# Substitutions in a minibinder against a Pseudomonas protein

The target is an adenylyltransferase/cytidyltransferase family protein from an unclassified Pseudomonas.

Target sequence: MEVNSIREATDILIDTWLDLRVGYTSGVFDLFHEGHANYLNKCLELCDILIVGVDSDLKVKFNKGLGRPIDDIGKRISNVQLLSIFCFEKKEGSINYIRLLRPHYYFFSEGKVLDEEKNCLISKVERFIGFFEISYTVGISTSSLIRNLLPESGKST

Starting 63-residue minibinder: MTKQEKKALKVLKKIAERQGYEGILKSLEEAKTDEEKNEVLNKYFLALVFGDPKYAHLLKKPQ

A model of the two together, with the target as the first chain:
């Protein structure tokens, strides 16, 4: 069929998308470490393209306080891009991006509590979206790395 | 290029050919290095994926 209409362009994008398994995940990814890399690699084992939403500096400050993030958005995106170039600054809730991206899978870290917003996400955005809980490296967290920031932990080469 | 990036590049080319996005096709032809190809992917792939009019102004339209 011809591909000259906006509706047909959208359908072609969806069909192409279905030829590749697309996953979406989001996070802060502050002080990027092996645990973040392991998490993202596990997501990549389950999909062909991984799109990653990286929380904006403002969103992190609102959620975690003014002393966070340690790395600004540019740095945090640069680190994630080593594993997937399809990352972006996430300024809004995931539901808006998932509605636009129409991924096959939503990946979230082990132990995250799915709430009413996640259930609403399923019912409003895409009935075929899969939710996958991904094992996280035990004992590694941004909080534990913050304890090791003194002084100027980023000076080593 | 990674396996993911090669797949995405093929998808971008197919969409651009089908839709007649001549600016994207020219950019793809001019990209010689893997770095240049990744820049084309980053610029246009997310714009096409975010094809919703609400976000169109945040991403540059293909020519």
């Amino acid at each position: 069929m011809e591909v000259n209409s906006i509706r047909e362009a959208t359908d072609i994008l969806i069909d192409t998308w279905l030829d590749l398994r697309v996953g979406y995940t989001s996070g802060v990814f502050d002080l990027f470490h092996e645990g973040h890399a392991n998490y993202l690699n596990k997501c990549l084992e389950l999909c062909d393209i991984l799109i990653v939403g990286v929380d904006s500096d403002l969103k992190v400050k609102f959620n975690k306080g003014l002393g966070r993030p340690i790395d600004d958005i540019g740095k945090r995106i640069s680190n994630v891009q080593l594993l997937s170039i399809f990352c972006f600054e996430k300024k809004e809730g995931s539901i808006n991006y998932i509605r636009l991206l129409r991924p096959h899978y939503y990946f979230f870290s082990e132990g995250k509590v799915l709430d009413e917003e996640k259930n609403c996400l399923i019912s409003k955005v895409e009935r075929f979206i899969g939710f996958f809980e991904i094992s996280y490296t035990v004992g590694i967290s941004t909080s534990s790395l913050i304890r090791n920031l003194l002084p100027e932990s980023g000076k080593s080469t | 290029m990674t396996k993911q990036e090669k797949k995405a590049l093929k998808v971008l080319k197919k969409i651009a050919e089908r839709q007649g996005y001549e600016g994207i096709l020219k950019s793809l032809e001019e990209a010689k290095t893997d770095e240049e190809k990744n820049e084309v992917l980053n610029k246009y792939f997310l714009a096409l994926v975010f094809g919703d009019p609400k976000y169109a102004h945040l991403l540059k339209k293909p020519q």

All structures and binding effects here are computed, and only experiments could confirm them.

## Trial 1

Q: Evaluate Ala8Gln, in the binder's helix 1: better binder, worse binder, or equivalent?

A: Better binder, by prediction. The starting design has no reliable placement on the target. With Gln8 it settles, hydrogen bonding to the backbone of target Leu83 and Ile85 and resting against Ser84, Ile85 and Phe86. The amide probably supplies an anchor that alanine's methyl cannot. This variant becomes the current lead.

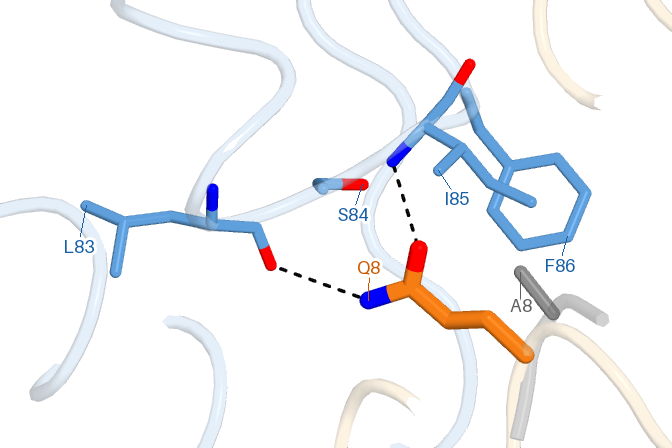
Ala8Gln beside target Leu83, Ser84, Ile85 and Phe86, with the old binder overlaid on the new pose (old side chain gray, new orange, target blue). These views use one predicted model apiece and draw its polar contacts as dashes; the discussion ignores those that don't recur across predictions.

## Trial 2

Q: What happens to binding in the Leu12Glu variant?

A: It likely drops sharply. Leu12, in binder helix 1, lies against target Ile85 and Phe86, whereas the glutamate variant cannot be placed reliably. Burying a charge against these hydrophobic residues is probably costly.

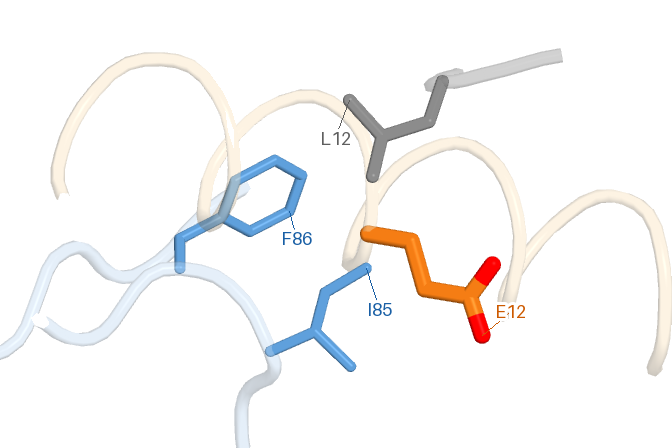
Leu12Glu overlaid on the earlier pose, with target Ile85 and Phe86.

## Trial 3

Q: Does Ile15Thr give better affinity than the current lead has?

A: No, poorer predicted affinity. Ile15, in binder helix 1, touches target Thr16, and with threonine the binding mode becomes uncertain. A smaller, more polar side chain may cover this surface less well.

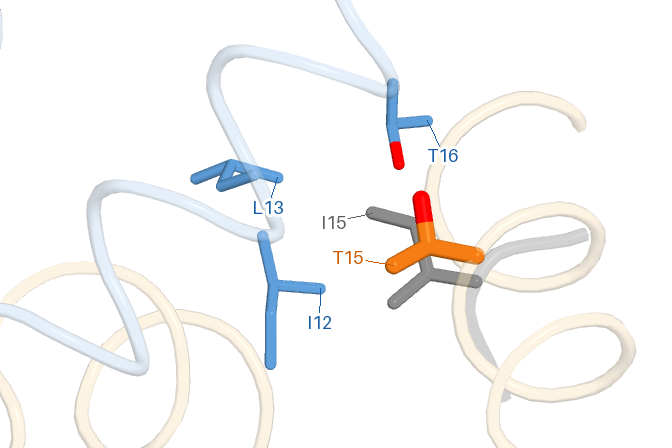
Ile15Thr with target Ile12, Leu13 and Thr16.

## Trial 4

Q: Does Leu12His/Asn42Ser improve binding to the target?

A: No, it is predicted to make binding worse. In the current lead, Leu12 meets target Ile85 and Phe86, while Asn42, in binder helix 3, hydrogen bonds to the backbone of target Ile85 and Cys87. The variant has no dependable pose. Histidine may be too polar or serine too short, but their effects cannot be separated.

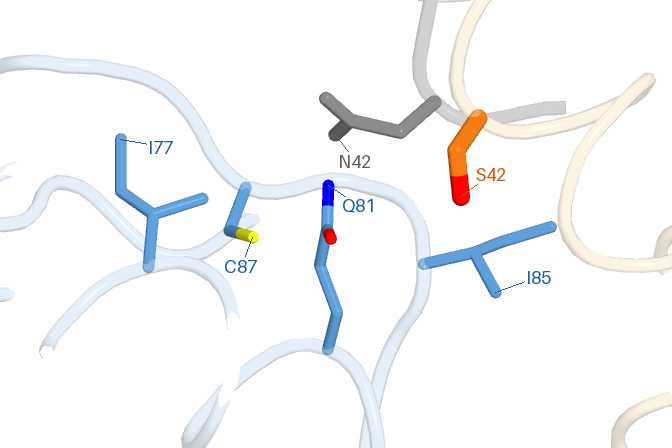
Asn42Ser with target Ile77, Gln81, Ile85 and Cys87.

## Trial 5

Q: Evaluate Glu39Lys: better binder, worse binder, or equivalent?

A: A far better binder, as computed. Glu39, in binder helix 3, only grazes target Gln81, and Lys39 merely brushes Ser78 and Gln81. Elsewhere, binder Lys14 gains contact with target Thr16, and binder Arg18 with target Ile12 and Asp15, while binder Ile15 and Leu48 leave target Thr16 and Leu13, respectively. The local contacts explain little, though the charge reversal may help at longer range. Lys39 joins Gln8 in the current lead.

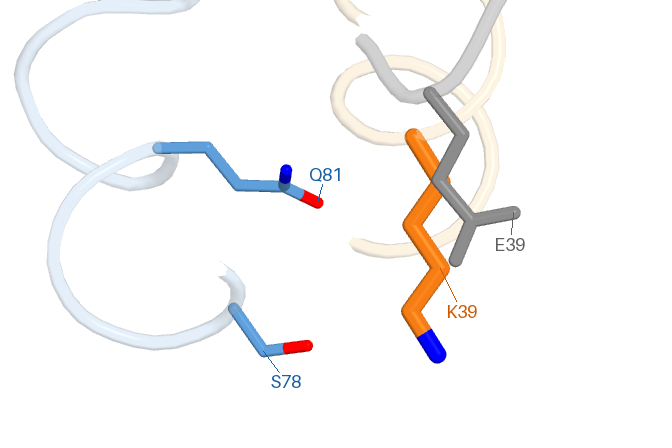
Glu39Lys with target Ser78 and Gln81.

## Trial 6

Q: What happens to binding in the Arg18Lys variant?

A: It likely goes down a long way. Arg18, in binder helix 1, lies across target Ile12, Asp15 and Thr16 and hydrogen bonds to Thr16. Lysine keeps the charge but finds no lasting partner, and binder Val11, Lys14 and Phe50 also lose contacts. Positive charge alone seems insufficient in this design.

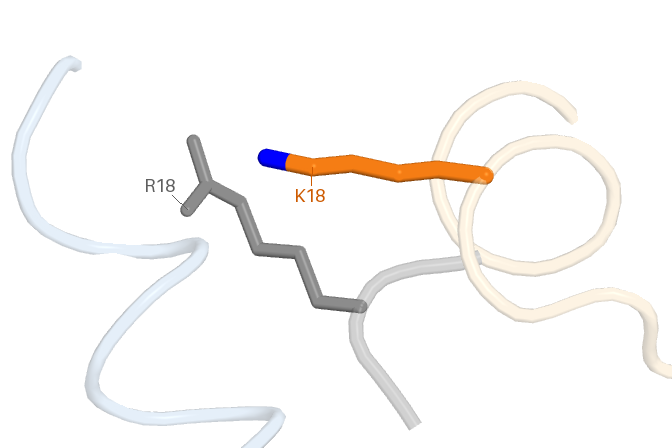
Arg18Lys, with the old binder overlaid on the new pose and no target residue near enough to draw.

## Trial 7

Q: Does Lys39Thr give better affinity than the current lead has?

A: No, much poorer modelled affinity. Threonine hydrogen bonds to target Gln81, which lysine only skims, and binder Ile15 regains target Thr16. However, binder Lys14, Arg18 and Phe50 lose contacts. Since lysine outperforms both glutamate and threonine, its positive charge may matter more than a local hydrogen bond.

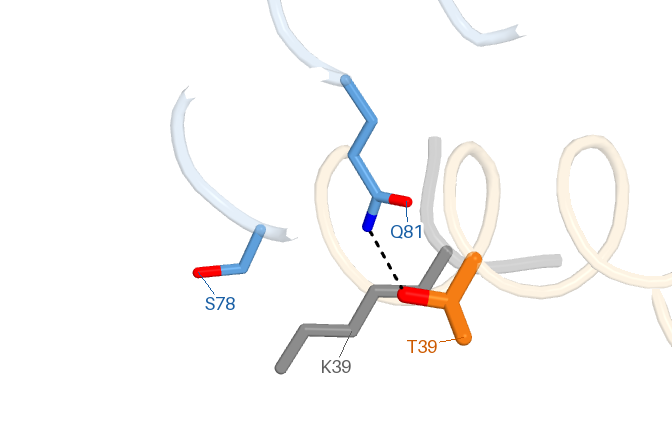
Lys39Thr with target Ser78 and Gln81.

## Trial 8

Q: Does Arg18Lys/Asn38Ala improve binding to the target?

A: Yes, in the prediction. Binder Lys18 keeps arginine's packing against target Ile12 and Thr16, trading the hydrogen bond to Thr16 for a salt bridge with Asp15. In binder helix 3, Asn38 touches target Gln81 and Ile85 and hydrogen bonds to the Gln81 backbone; its replacement, alanine, simply rests on Gln81 and Leu82. Binder Ile15 also recovers target Thr16.

Arg18Lys alone fares badly, so Ala38 makes the difference when Lys18 is present, perhaps by letting the helices settle differently. Its effect alone is untested. Both substitutions enter the current lead.

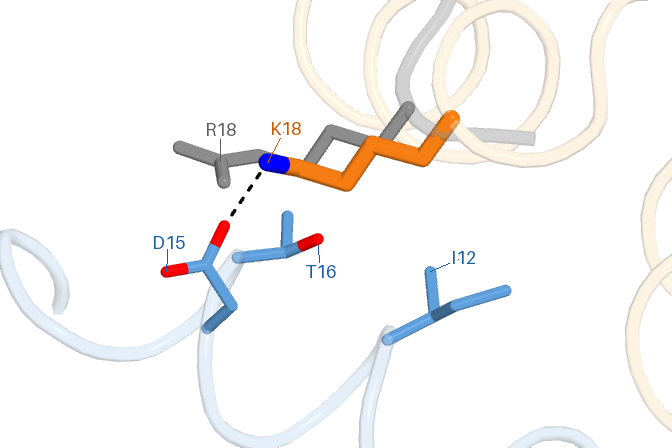
Arg18Lys with target Ile12, Asp15 and Thr16.

## Trial 9

Q: Evaluate Lys43Gly: better binder, worse binder, or equivalent?

A: A far worse binder, by prediction. Neither residue at this helix 3 position holds onto the target, yet binder Val11, Ile15 and Lys18 lose target Phe86, Leu13 and Ile12, respectively. Flexible glycine may weaken the helix and disturb the interface indirectly.

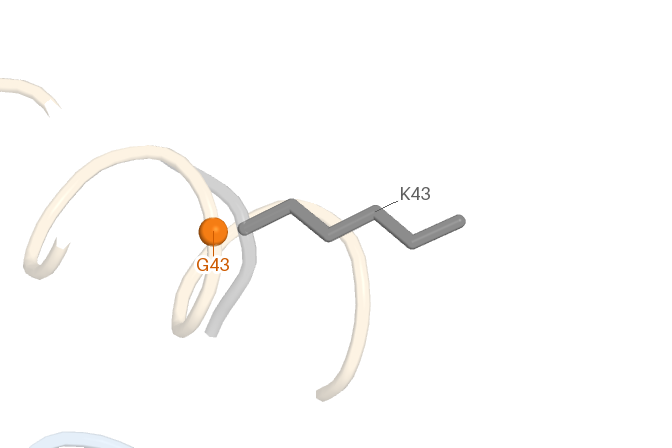
Lys43Gly, with no target residue near enough to draw.

## Trial 10

Q: What happens to binding in the Pro62Gly variant?

A: It likely falls steeply. This loop position near the binder's end makes no persistent target contact with either residue. Even so, binder Val11 loses target Phe86, and binder Lys18 loses target Ile12 and Thr16. The contacts do not reveal how the effect spreads.

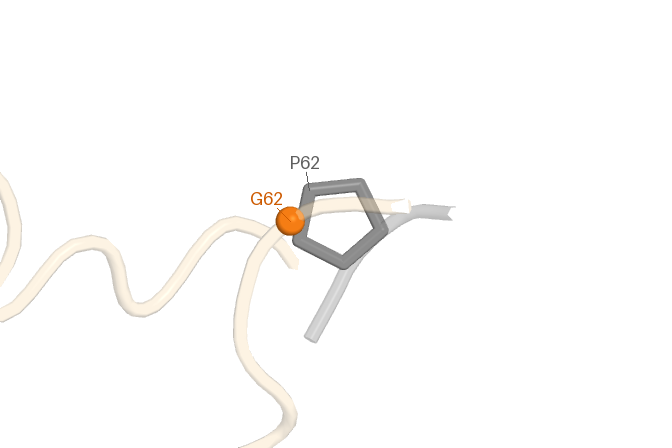
Pro62Gly, with the old binder overlaid on the new pose and no target residue in range.

## Trial 11

Q: Does Ser27Val give better affinity than the current lead has?

A: No, about equal predicted affinity. Neither serine nor valine steadily engages the target from this site in binder helix 2. Binder Phe45 loses contact with target Cys87, apparently at little cost. The substitution is not carried forward.

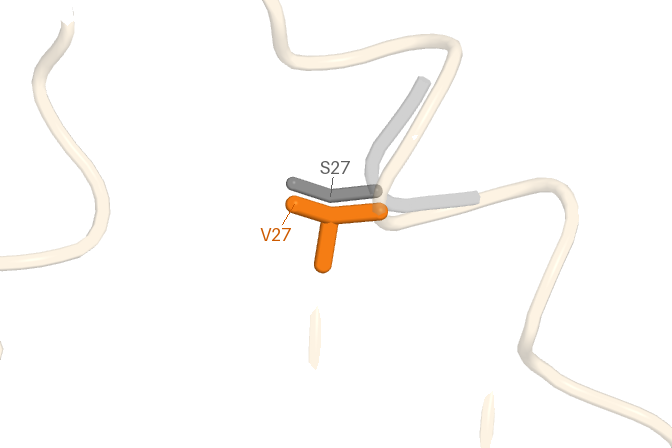
Ser27Val, with no target residue close enough to show.

## Trial 12

Q: Does Phe45Trp/His57Tyr improve binding to the target?

A: No, it is expected to make binding much worse. Phe45, in binder helix 3, sits against target Phe86 and Cys87, while binder His57 lies in a loop without a stable target partner. The variant has no convincing placement. Bulky tryptophan may crowd the interface, but Tyr57 could also be responsible.

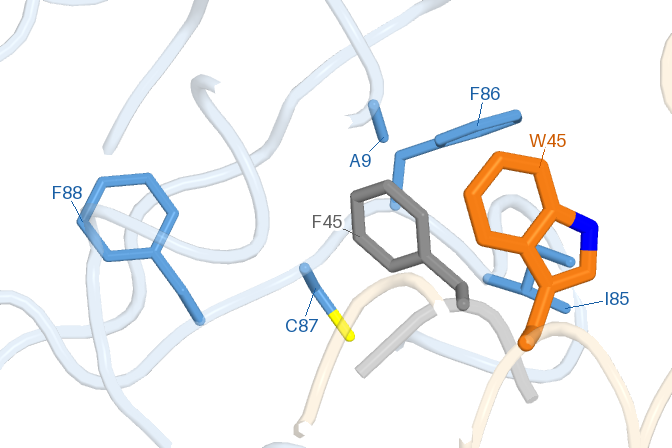
Phe45Trp with target Ala9, Ile85, Phe86, Cys87 and Phe88.

## Trial 13

Q: Evaluate Leu12Val: better binder, worse binder, or equivalent?

A: A much worse binder, as modelled. Valine retains leucine's contact with target Phe86 but misses Ile85. Binder Gln8 and Phe45 gain contacts, while binder Ile15 loses target Leu13, and binder Lys18 loses target Ile12 and Thr16. Leucine's length and shape appear to matter alongside its hydrophobicity.

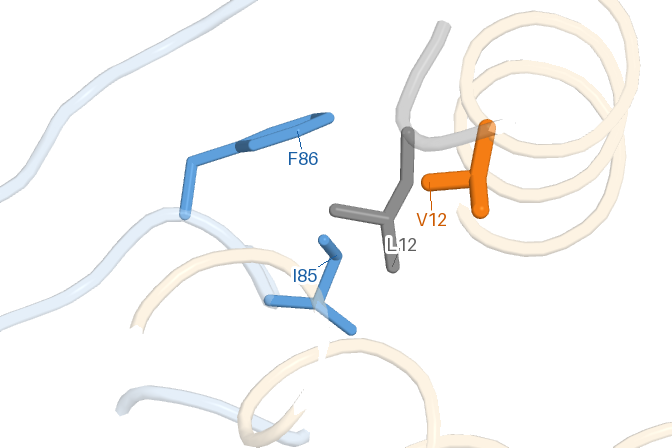
Leu12Val with target Ile85 and Phe86.

## Trial 14

Q: What happens to binding in the Leu12Ala variant?

A: It likely goes down greatly. Alanine still touches target Ile85 and Phe86, but the binder shifts. Its Glu5 meets target Leu82 and Leu83, and its Leu9 meets target Ile85, while its Gln8 loses the backbone hydrogen bonds and its Lys7 stops packing against target Asp48. Leucine's bulk may keep helix 1 aligned.

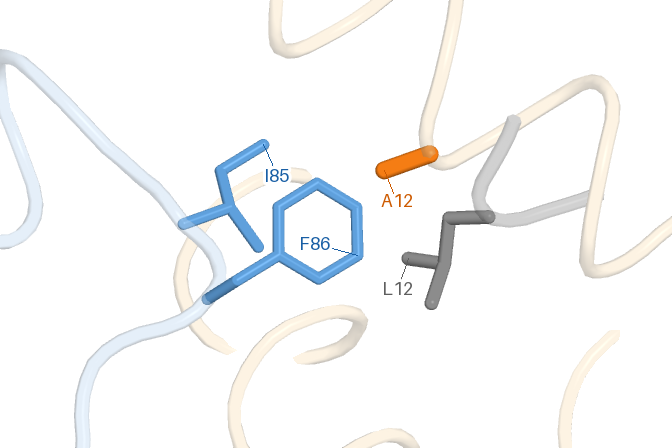
Leu12Ala with target Ile85 and Phe86.

## Trial 15

Q: Does Phe50Leu give better affinity than the current lead has?

A: No, poorer computed affinity. Phe50, in binder helix 3, nestles among target Ile6, Phe88 and Tyr97 and makes a backbone hydrogen bond to Ser5. Leucine keeps only Phe88, and binder Leu12 and Ile15 lose contacts too. The broad ring probably fills this partly aromatic patch better.

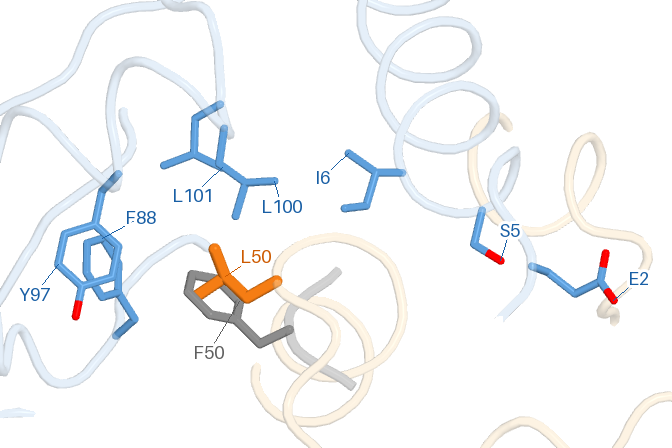
Phe50Leu with target Glu2, Ser5, Ile6, Phe88, Tyr97, Leu100 and Leu101.

## Trial 16

Q: Does Gln8Ala improve binding to the target?

A: No, predicted binding becomes far worse. Reverting to alanine removes the amide that bonds to the backbone of target Leu83 and Ile85, and the pose is again uncertain. The later substitutions apparently cannot replace this anchor.

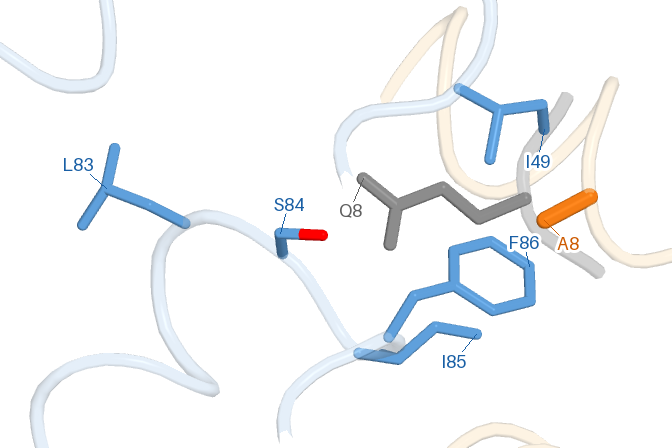
Gln8Ala with target Ile49, Leu83, Ser84, Ile85 and Phe86.

## Trial 17

Q: Evaluate Lys18Asp: better binder, worse binder, or equivalent?

A: A far worse binder is predicted. Aspartate loses lysine's salt bridge with target Asp15 and its packing against Ile12 and Thr16, probably because it is short and repelled by Asp15. Binder Gln4 and Gln8 gain contacts, but binder Val11, Ala38 and Val49 lose others.

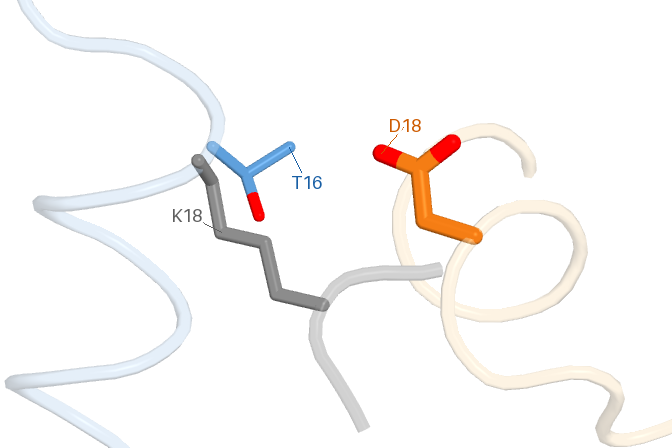
Lys18Asp with target Thr16, the old binder overlaid on the new pose.

## Trial 18

Q: What happens to binding in the Lys7Asp variant?

A: It likely drops sharply. Lys7, in binder helix 1, lies against target Asp48 and forms a salt bridge with it. The variant finds no reliable placement, plausibly because attraction turns into repulsion.

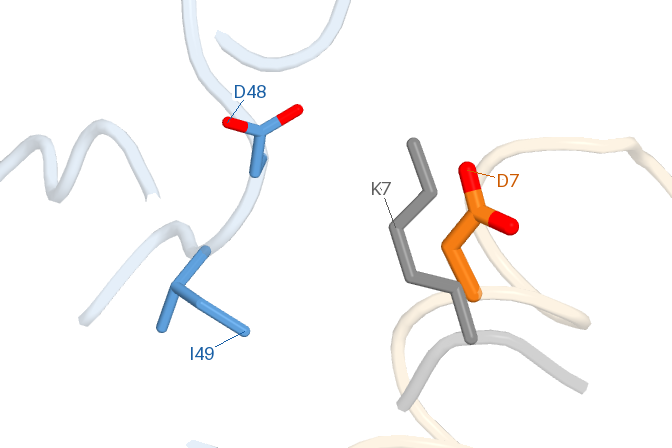
Lys7Asp with target Asp48 and Ile49.

## What this target wants from a binder

The best design carries Ala8Gln/Arg18Lys/Asn38Ala/Glu39Lys. It has a confidently modelled interface and is predicted to bind far better than the start.

Final sequence: MTKQEKKQLKVLKKIAEKQGYEGILKSLEEAKTDEEKAKVLNKYFLALVFGDPKYAHLLKKPQ

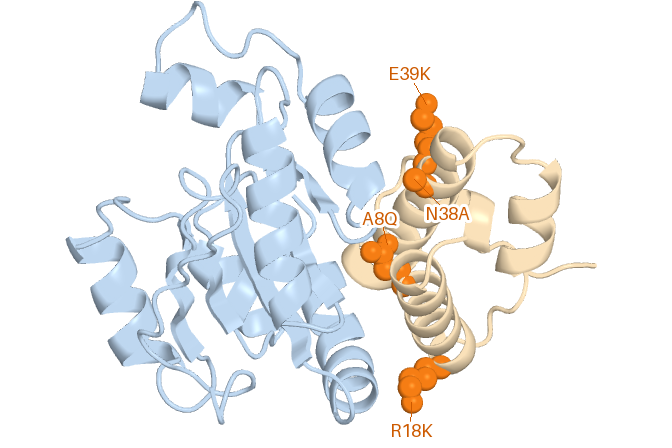
The final complex, with the target pale blue, the binder pale orange and side chains that differ from the start as orange spheres.

The predictions favor a binder whose helices 1 and 3 cover the hydrophobic stretch from target Ile85 to Phe88 while hydrogen bonding to its backbone. On the binder, that means glutamine at 8 as an anchor, leucine at 12 against target Ile85 and Phe86, isoleucine at 15 against target Leu13 and Thr16, and phenylalanine at 50 among target Ile6, Phe88 and Tyr97. Binder Asn42 and Phe45 also look worth keeping, though each is tested only in a pair.

Around this core, the predictions favor positive charge: binder Lys7 facing target Asp48, binder Lys18 facing target Asp15, and binder Lys39 at the rim. Lys18 is favored only alongside the binder's small Ala38.

They disfavor acidic residues at binder positions 7, 18 and 39, a smaller or charged residue at 12, and glycine at 43 or 62, even though those last two sites make no lasting contact with the target.